Designing a minibinder against a protein-tyrosine-phosphatase

The starting design was a helical minibinder of 67 residues, lying with its fourth helix against a protein-tyrosine-phosphatase from Ferrithrix thermotolerans. All structures and binding outcomes here were computed, and none was measured in an experiment.

Target sequence: MKKVADLKIAVVCAGNICRSPMAEAILKDEINKRGLTWEVASRGTGSWHQGDGADPRAIETLKRHRLDASYHRAQRFSDDDFSVFDWILVMDKENLEALRSRAKNPDMVSKIHLYLELAGSKGPLREVPDPYFGGTDNFEAVFQLLRRYTPDLIDRILAQE

Starting binder: MIVEFFKDLFNNYDDKEAIRLYKNHPKYKEYYEKGGFALLIMVLLLFDENGELEPGVTEEDIKKLFQ

Predicted complex (target, then binder):
Amino acid sequence: MKKVADLKIAVVCAGNICRSPMAEAILKDEINKRGLTWEVASRGTGSWHQGDGADPRAIETLKRHRLDASYHRAQRFSDDDFSVFDWILVMDKENLEALRSRAKNPDMVSKIHLYLELAGSKGPLREVPDPYFGGTDNFEAVFQLLRRYTPDLIDRILAQE
Amino acid sequence: MIVEFFKDLFNNYDDKEAIRLYKNHPKYKEYYEKGGFALLIMVLLLFDENGELEPGVTEEDIKKLFQ
């Protein structure tokens, strides 16, 4: 039986260069502040950025908030990742459907959650929009959205474990 | 009036419909043209879990985000 102290969490967006590296950094920071020892990684539903670093705008946004993603290298979510991670947290409904179409059984499906919906967000704030085609304001908005709900996300995971 | 518009978006629509209504609104589409989805997110973050504006936030505070 996996203990709460040993949880492994994947955060997933499409390209793994914008939203999910930002969510990873924010989630790691909050986990650390709480004294938790969970592992966090991020993945993409696609492979077109495989091996790339995080988008410079994501790195810059995180740095303004004293967070770091300079280590990041984009990696597609593999079928083996369903076995590796206890929680698989996706940014939007397209990510959700992409992973659900690859899940081979109900146990795998049960691991996949919308990040903000699991956190208890409602209405139009249940998905994290893709900032890629916008400017730095879009990245800041995504950062603020993720930071607002990440403490609630952790609380919800703890309540279920 | 602007408060009630964003309050309606927050409480009654998903993101796709909220963006569509905002982007095409006969009056408020000019705010979308200025701030896009980024300012929409920032405005909607002013609402609490019950769908009410956070205490102390006024209509003028919302309008200032678009200046």
């Amino acid at each position: 039986m996996k203990k709460v102290a040993d949880l492994k969490i994947a955060v997933v967006c499409a390209g793994n260069i914008c939203r999910s590296p930002m969510a990873e950094a924010i989630l790691k920071d909050e986990i650390n502040k709480r004294g938790l020892t969970w592992e966090v990684a991020s993945r993409g539903t696609g492979s077109w950025h495989q091996g790339d670093g995080a988008d410079p705008r994501a790195i810059e946004t995180l740095k303004r908030h004293r967070l770091d993603a300079s280590y990041h290298r984009a990696q597609r979510f593999s079928d083996d990742d369903f076995s590796v991670f206890d929680w698989i947290l996706v940014m939007d409904k397209e990510n959700l459907e992409a992973l659900r179409s690859r899940a081979k059984n109900p146990d795998m499906v049960s691991k996949i959650h919308l990040y903000l919906e699991l956190a208890g967000s409602k209405g139009p704030l249940r998905e994290v929009p893709d900032p890629y085609f916008g400017g730095t304001d879009n990245f800041e908005a995504v950062f603020q959205l993720l930071r607002r709900y990440t403490p609630d996300l952790i609380d919800r995971i703890l309540a279920q474990e | 009036m602007i408060v009630e518009f964003f309050k309606d978006l927050f409480n009654n629509y998903d993101d796709k419909e909220a963006i569509r209504l905002y982007k095409n609104h006969p009056k408020y589409k000019e705010y979308y043209e200025k701030g896009g989805f980024a300012l929409l997110i920032m405005v909607l973050l002013l609402f609490d879990e019950n769908g009410e504006l956070e205490p102390g936030v006024t209509e003028e505070d919302i309008k200032k985000l678009f200046q």

Along that helix, F37 and A38 met the target around P129, D137 and N138, while I41, M42 and L45 followed the target helix from A141 to R148. Binder residues F10, D15, A18 and L44 gathered around the target's P124 and L125. Throughout, residues numbered above 67 belong to the target, and the parent is the best design so far.

The first variant, M1D/G35R, changed two residues with no lasting target contact. It was predicted to bind much more tightly and became the parent. D1 remained free, whereas R35, in the third helix, formed a salt bridge with the target's D137. That charge pair is the likelier explanation, though neither substitution was tried alone.

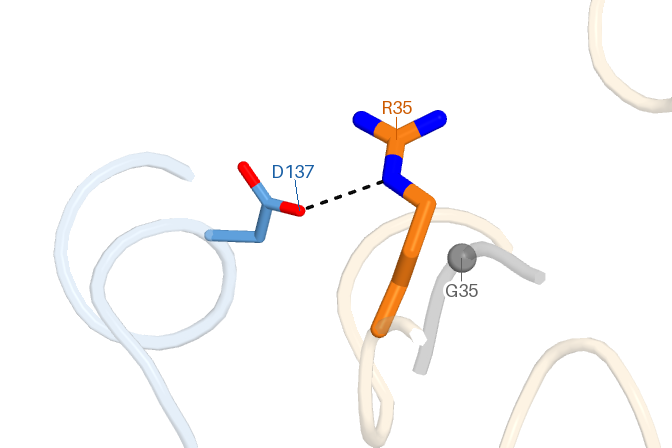
G35R beside D137, with the old side chain in gray, the new one in orange and the target residue in blue. Throughout, dashed lines are the polar contacts of just the one model drawn; the discussion ignores those that don't recur across predictions.

L9E replaced a first-helix leucine that only grazed P124. This was expected to hurt badly. The glutamate grazed P124 too, but neighboring F10 shifted from L125 toward G123 and P124. The charge may have disturbed nearby packing, although its own contacts explain little.

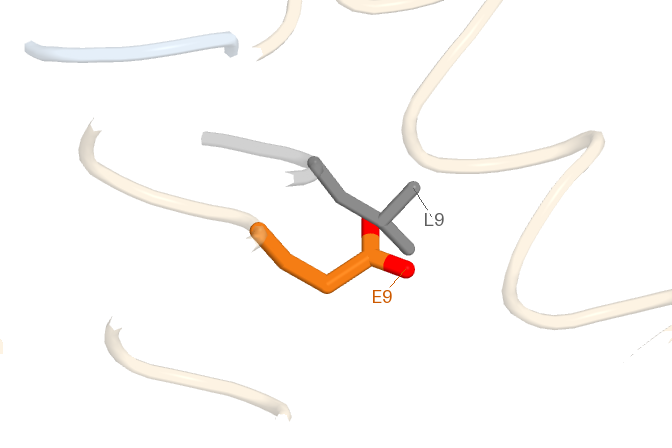
L9E, with no target residue near enough to draw.

In D14L/A18S/R35N/L45A, the old D14 had sat near the like-charged E127, A18 against P124, R35 against D137, and L45 against Q144, L145 and R148. The variant was predicted to bind far more weakly, and it could not be placed reliably on the target. Losing a salt bridge and a large nonpolar side chain together was plausibly too costly.

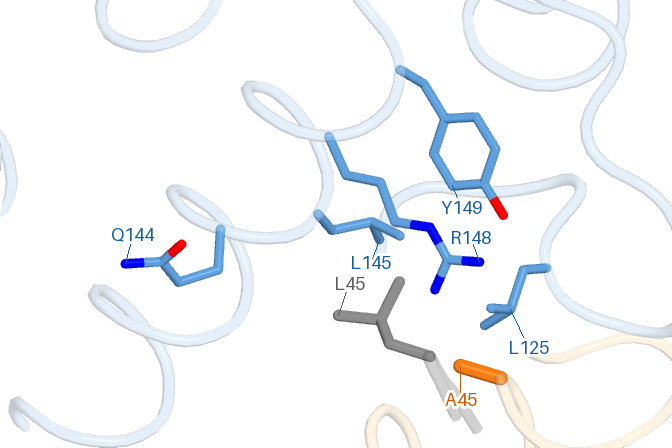
L45A with target residues L125, Q144, L145, R148 and Y149.

F37D removed a ring that rested on P129, D130, P131, N138 and V142. The result was expected to be a weaker binder. Aspartate merely brushed P129 and N138, suggesting that a short, charged side chain could not cover this largely nonpolar patch.

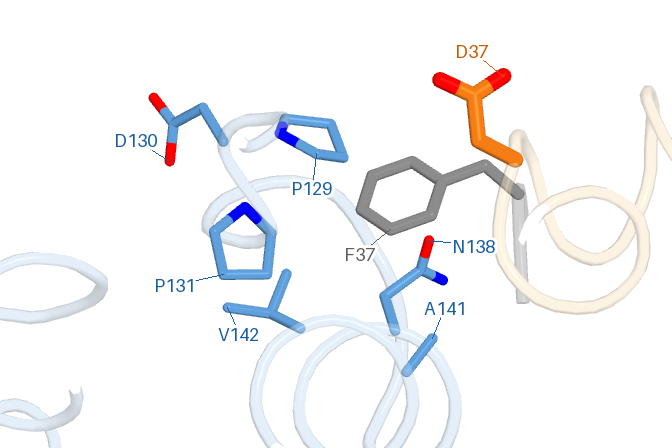
F37D facing target residues P129, P131, N138 and V142.

F10Y added a hydroxyl to the first-helix ring lying against K122 and L125. The substitution was predicted to be helpful and was carried forward. Tyrosine kept the same partners, so the contacts do not explain the gain; perhaps a polar tip suited the surroundings of the lysine.

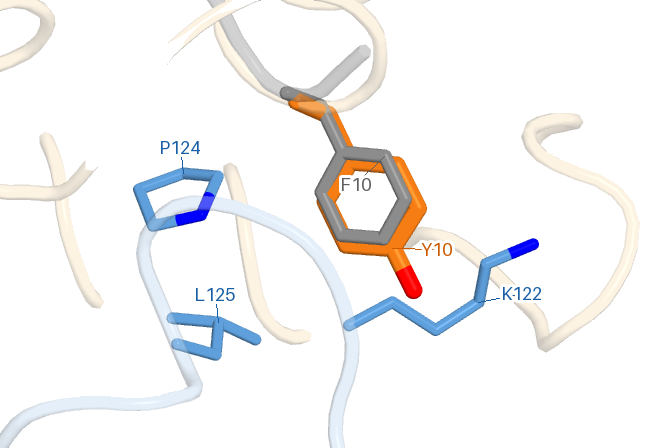
F10Y beside target residues K122, P124 and L125.

Next came D15S/A18S/F37Y/L45Y. D15 had touched P124 and E127, A18 had touched P124, F37 the patch around P129, and L45 the target helix. Binding was predicted to be much weaker. Y37 gained a hydrogen bond to the P129 backbone but lost P131, and Y45 retained only R148. The larger side chains may have fitted poorly, though the blame cannot be divided.

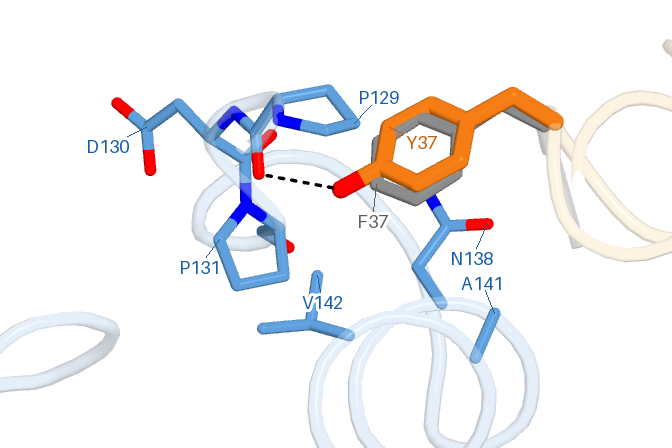
F37Y with target residues P129, D130, P131, N138 and V142.

Y10K/F37Y/A38V/I41M altered the ring on K122 and L125, the ring on the P129 patch, the alanine on D137 and the isoleucine on A141. Together these were expected to hurt severely. No dependable binding arrangement emerged, possibly because so much packing was reshaped at once.

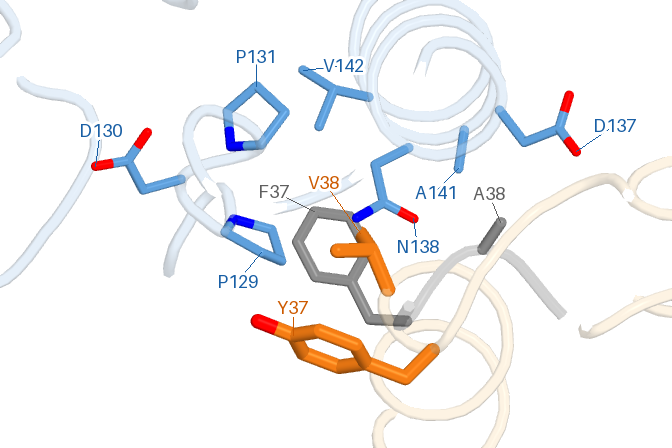
F37Y and A38V near target residues P129, P131, D137 and N138.

Y31H changed a third-helix residue that had no stable partner on the target. It was predicted to be harmless, with no clear benefit, and the parent stayed. Histidine found no partner either, consistent with a position outside the interface.

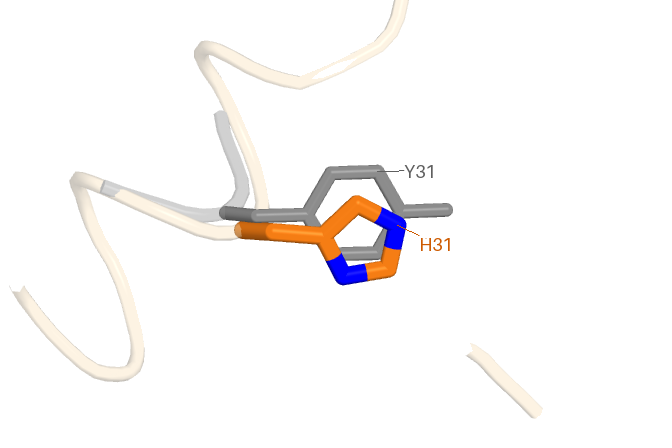
Y31H, with no target residue within drawing distance.

D1E/D15L/L44Y/G56D combined two loop positions away from the interface with D15, on P124 and E127, and L44, on P124 and L125. This variant was predicted to bind about as tightly as the parent and was not kept. L15 reached L125 and P129, and Y44 held the leucine's partners, while A18 lost P124. Gains and losses may have cancelled.

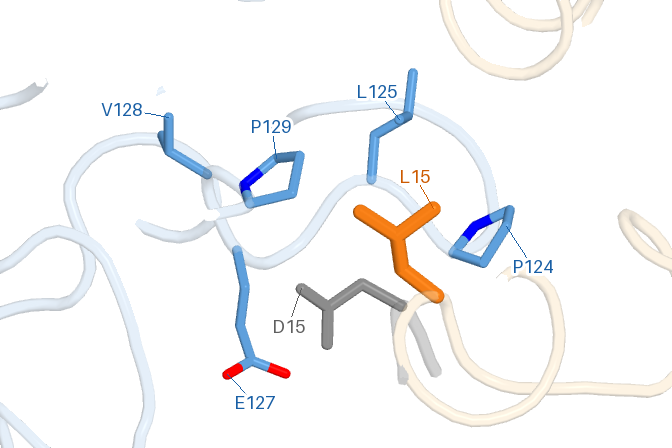
D15L among target residues P124, L125, E127 and P129.

A38Q/D48E lengthened an alanine resting on D137 and a loop aspartate that skimmed K122. The pair was predicted to be very harmful. Q38 reached A141 as well as D137, but E48 made no lasting contact and M42 lost Q144. One possibility is that glutamine crowded the closely approaching helices.

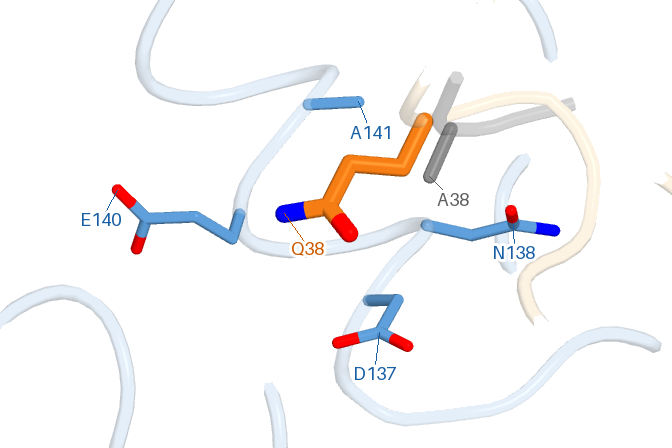
A38Q beside target residues D137, N138, E140 and A141.

L44M exchanged the leucine on P124 and L125 for another nonpolar residue. The variant was expected to be a much weaker binder. Methionine touched the same pair, but Y10 lost L125. A flexible, unbranched chain may have supported this cluster less well.

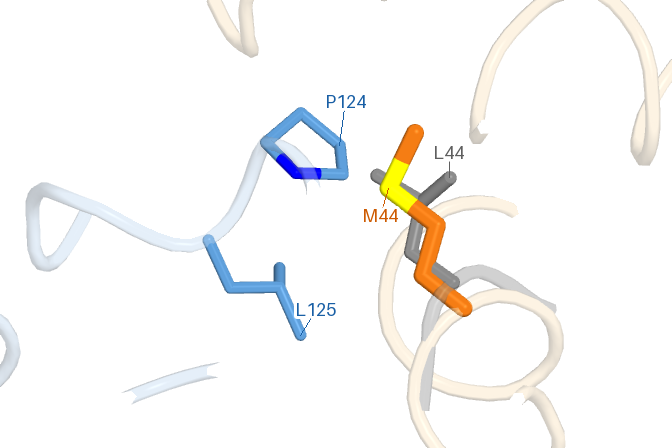
L44M against target residues P124 and L125.

A18S/R35K/L44P/L45I changed two residues touching P124, the salt bridge to D137, and the leucine on the target helix. It was predicted to bind far more weakly, and its position on the target became uncertain. Proline within the fourth helix is a natural suspect, since it breaks backbone hydrogen bonding, but it was not tested separately.

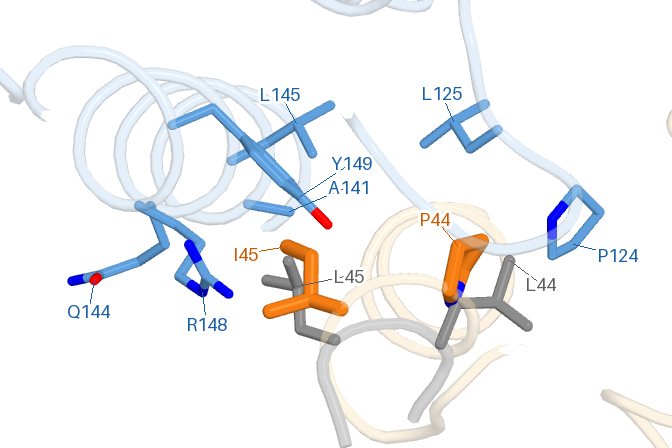
L45I and L44P with target residues P124, L125, Q144, L145 and R148.

In D15S/A38G/L39P/E54K, D15 had lain against P124 and the like-charged E127, and A38 against D137, while L39 and E54 had no steady partners. The combination was expected to help and became the parent. S15 kept its contacts without the charge, the G38 backbone hydrogen-bonded to N138, and P39 brushed D137. K54 came near R148, another positive charge. Elsewhere, D14 formed a salt bridge with K93, I19 met P129, and I41 met L145. Less repulsion at E127 and a closer-seated helix may have contributed, but no single substitution can take the credit.

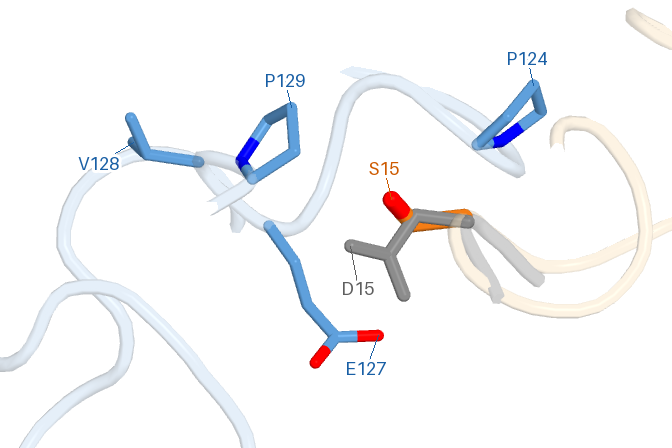
D15S near target residues P124, E127, V128 and P129.

N11K/F37D/G38A/L44F replaced a noncontacting asparagine, the ring on the P129 patch, the glycine bonded to N138, and the leucine on P124 and L125. Much weaker binding was predicted. D37 hydrogen-bonded to N138 but lacked the ring's packing, A38 touched D137 and N138, and F44 kept the leucine's partners. F37D probably contributed, having been unfavorable alone.

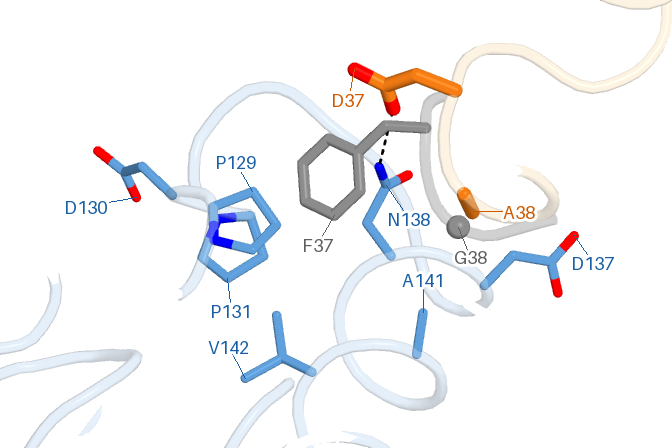
F37D and G38A facing target residues P129, P131, D137 and N138.

L44Q put an amide in place of the leucine on P124 and L125. This was predicted to be very harmful, leaving no reliable placement for the binder. Burying a polar group against those nonpolar side chains was probably costly.

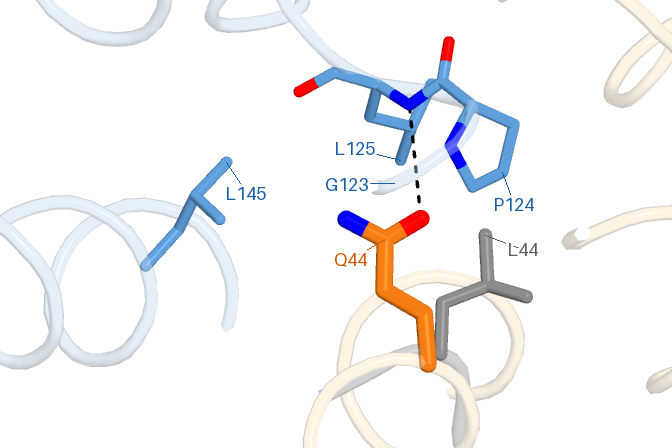
L44Q with target residues G123, P124, L125 and L145.

M42A/L45F/E49D/G51R changed M42, on A141 and Q144, and L45, on L125, Q144, L145 and R148. In the following loop, E49 had made a backbone hydrogen bond with K122, and G51 had no partner. The set was expected to hurt greatly. A42 lost contact, F45 kept only R148, D49 leaned on K122, and R51 stayed free. Reduced packing along the target helix seems the likeliest cause.

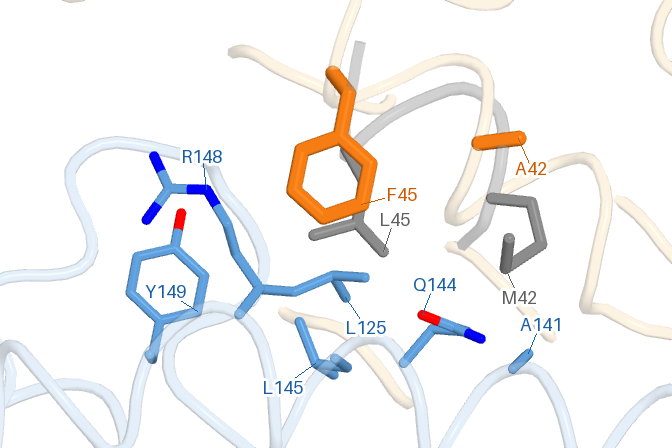
L45F and M42A beside target residues A141, Q144, L145 and R148.

F37S shrank the ring covering P129, D130, P131, N138 and V142 to a small polar side chain. It was predicted to bind more weakly. The backbone hydrogen bond to N138 survived but the packing did not, which again pointed to the ring's broad surface as the useful feature.

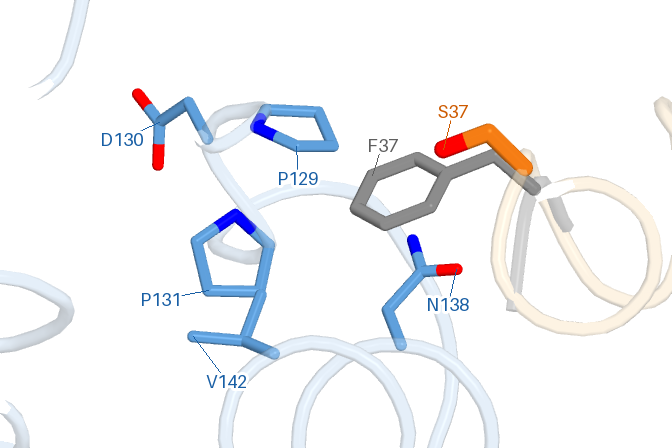
F37S with target residues P129, D130, P131, N138 and V142.

The best design overall therefore carried M1D/F10Y/D15S/G35R/A38G/L39P/E54K. It was predicted to bind much more tightly than the starting design, with a confidently modelled interface.

Final binder: DIVEFFKDLYNNYDSKEAIRLYKNHPKYKEYYEKRGFGPLIMVLLLFDENGELKPGVTEEDIKKLFQ

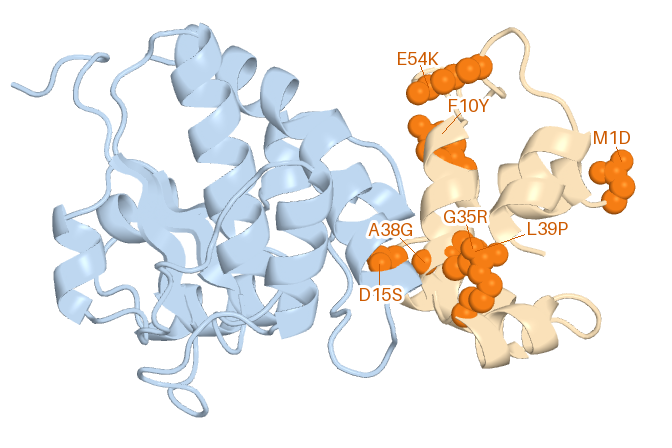
The final complex, with the target in pale blue, the binder in pale orange and side chains that differ from the start as orange spheres.

For this target, the predictions favored a nonpolar face on the binder's fourth helix: phenylalanine at 37 over the target's P129 and P131, leucine at 44 on P124 and L125, and I41, M42 and L45 along the target helix. Around that face they favored tyrosine at 10 and, within combined substitutions, arginine at 35 opposite D137, serine at 15 beside E127, and glycine at 38. They disfavored small polar or charged residues at 37, glutamate at 9, and methionine or glutamine at 44, although tyrosine at 44 was tolerated in one combination. Every variant that enlarged residue 38 or replaced L45 was also predicted to bind more weakly, always alongside other substitutions.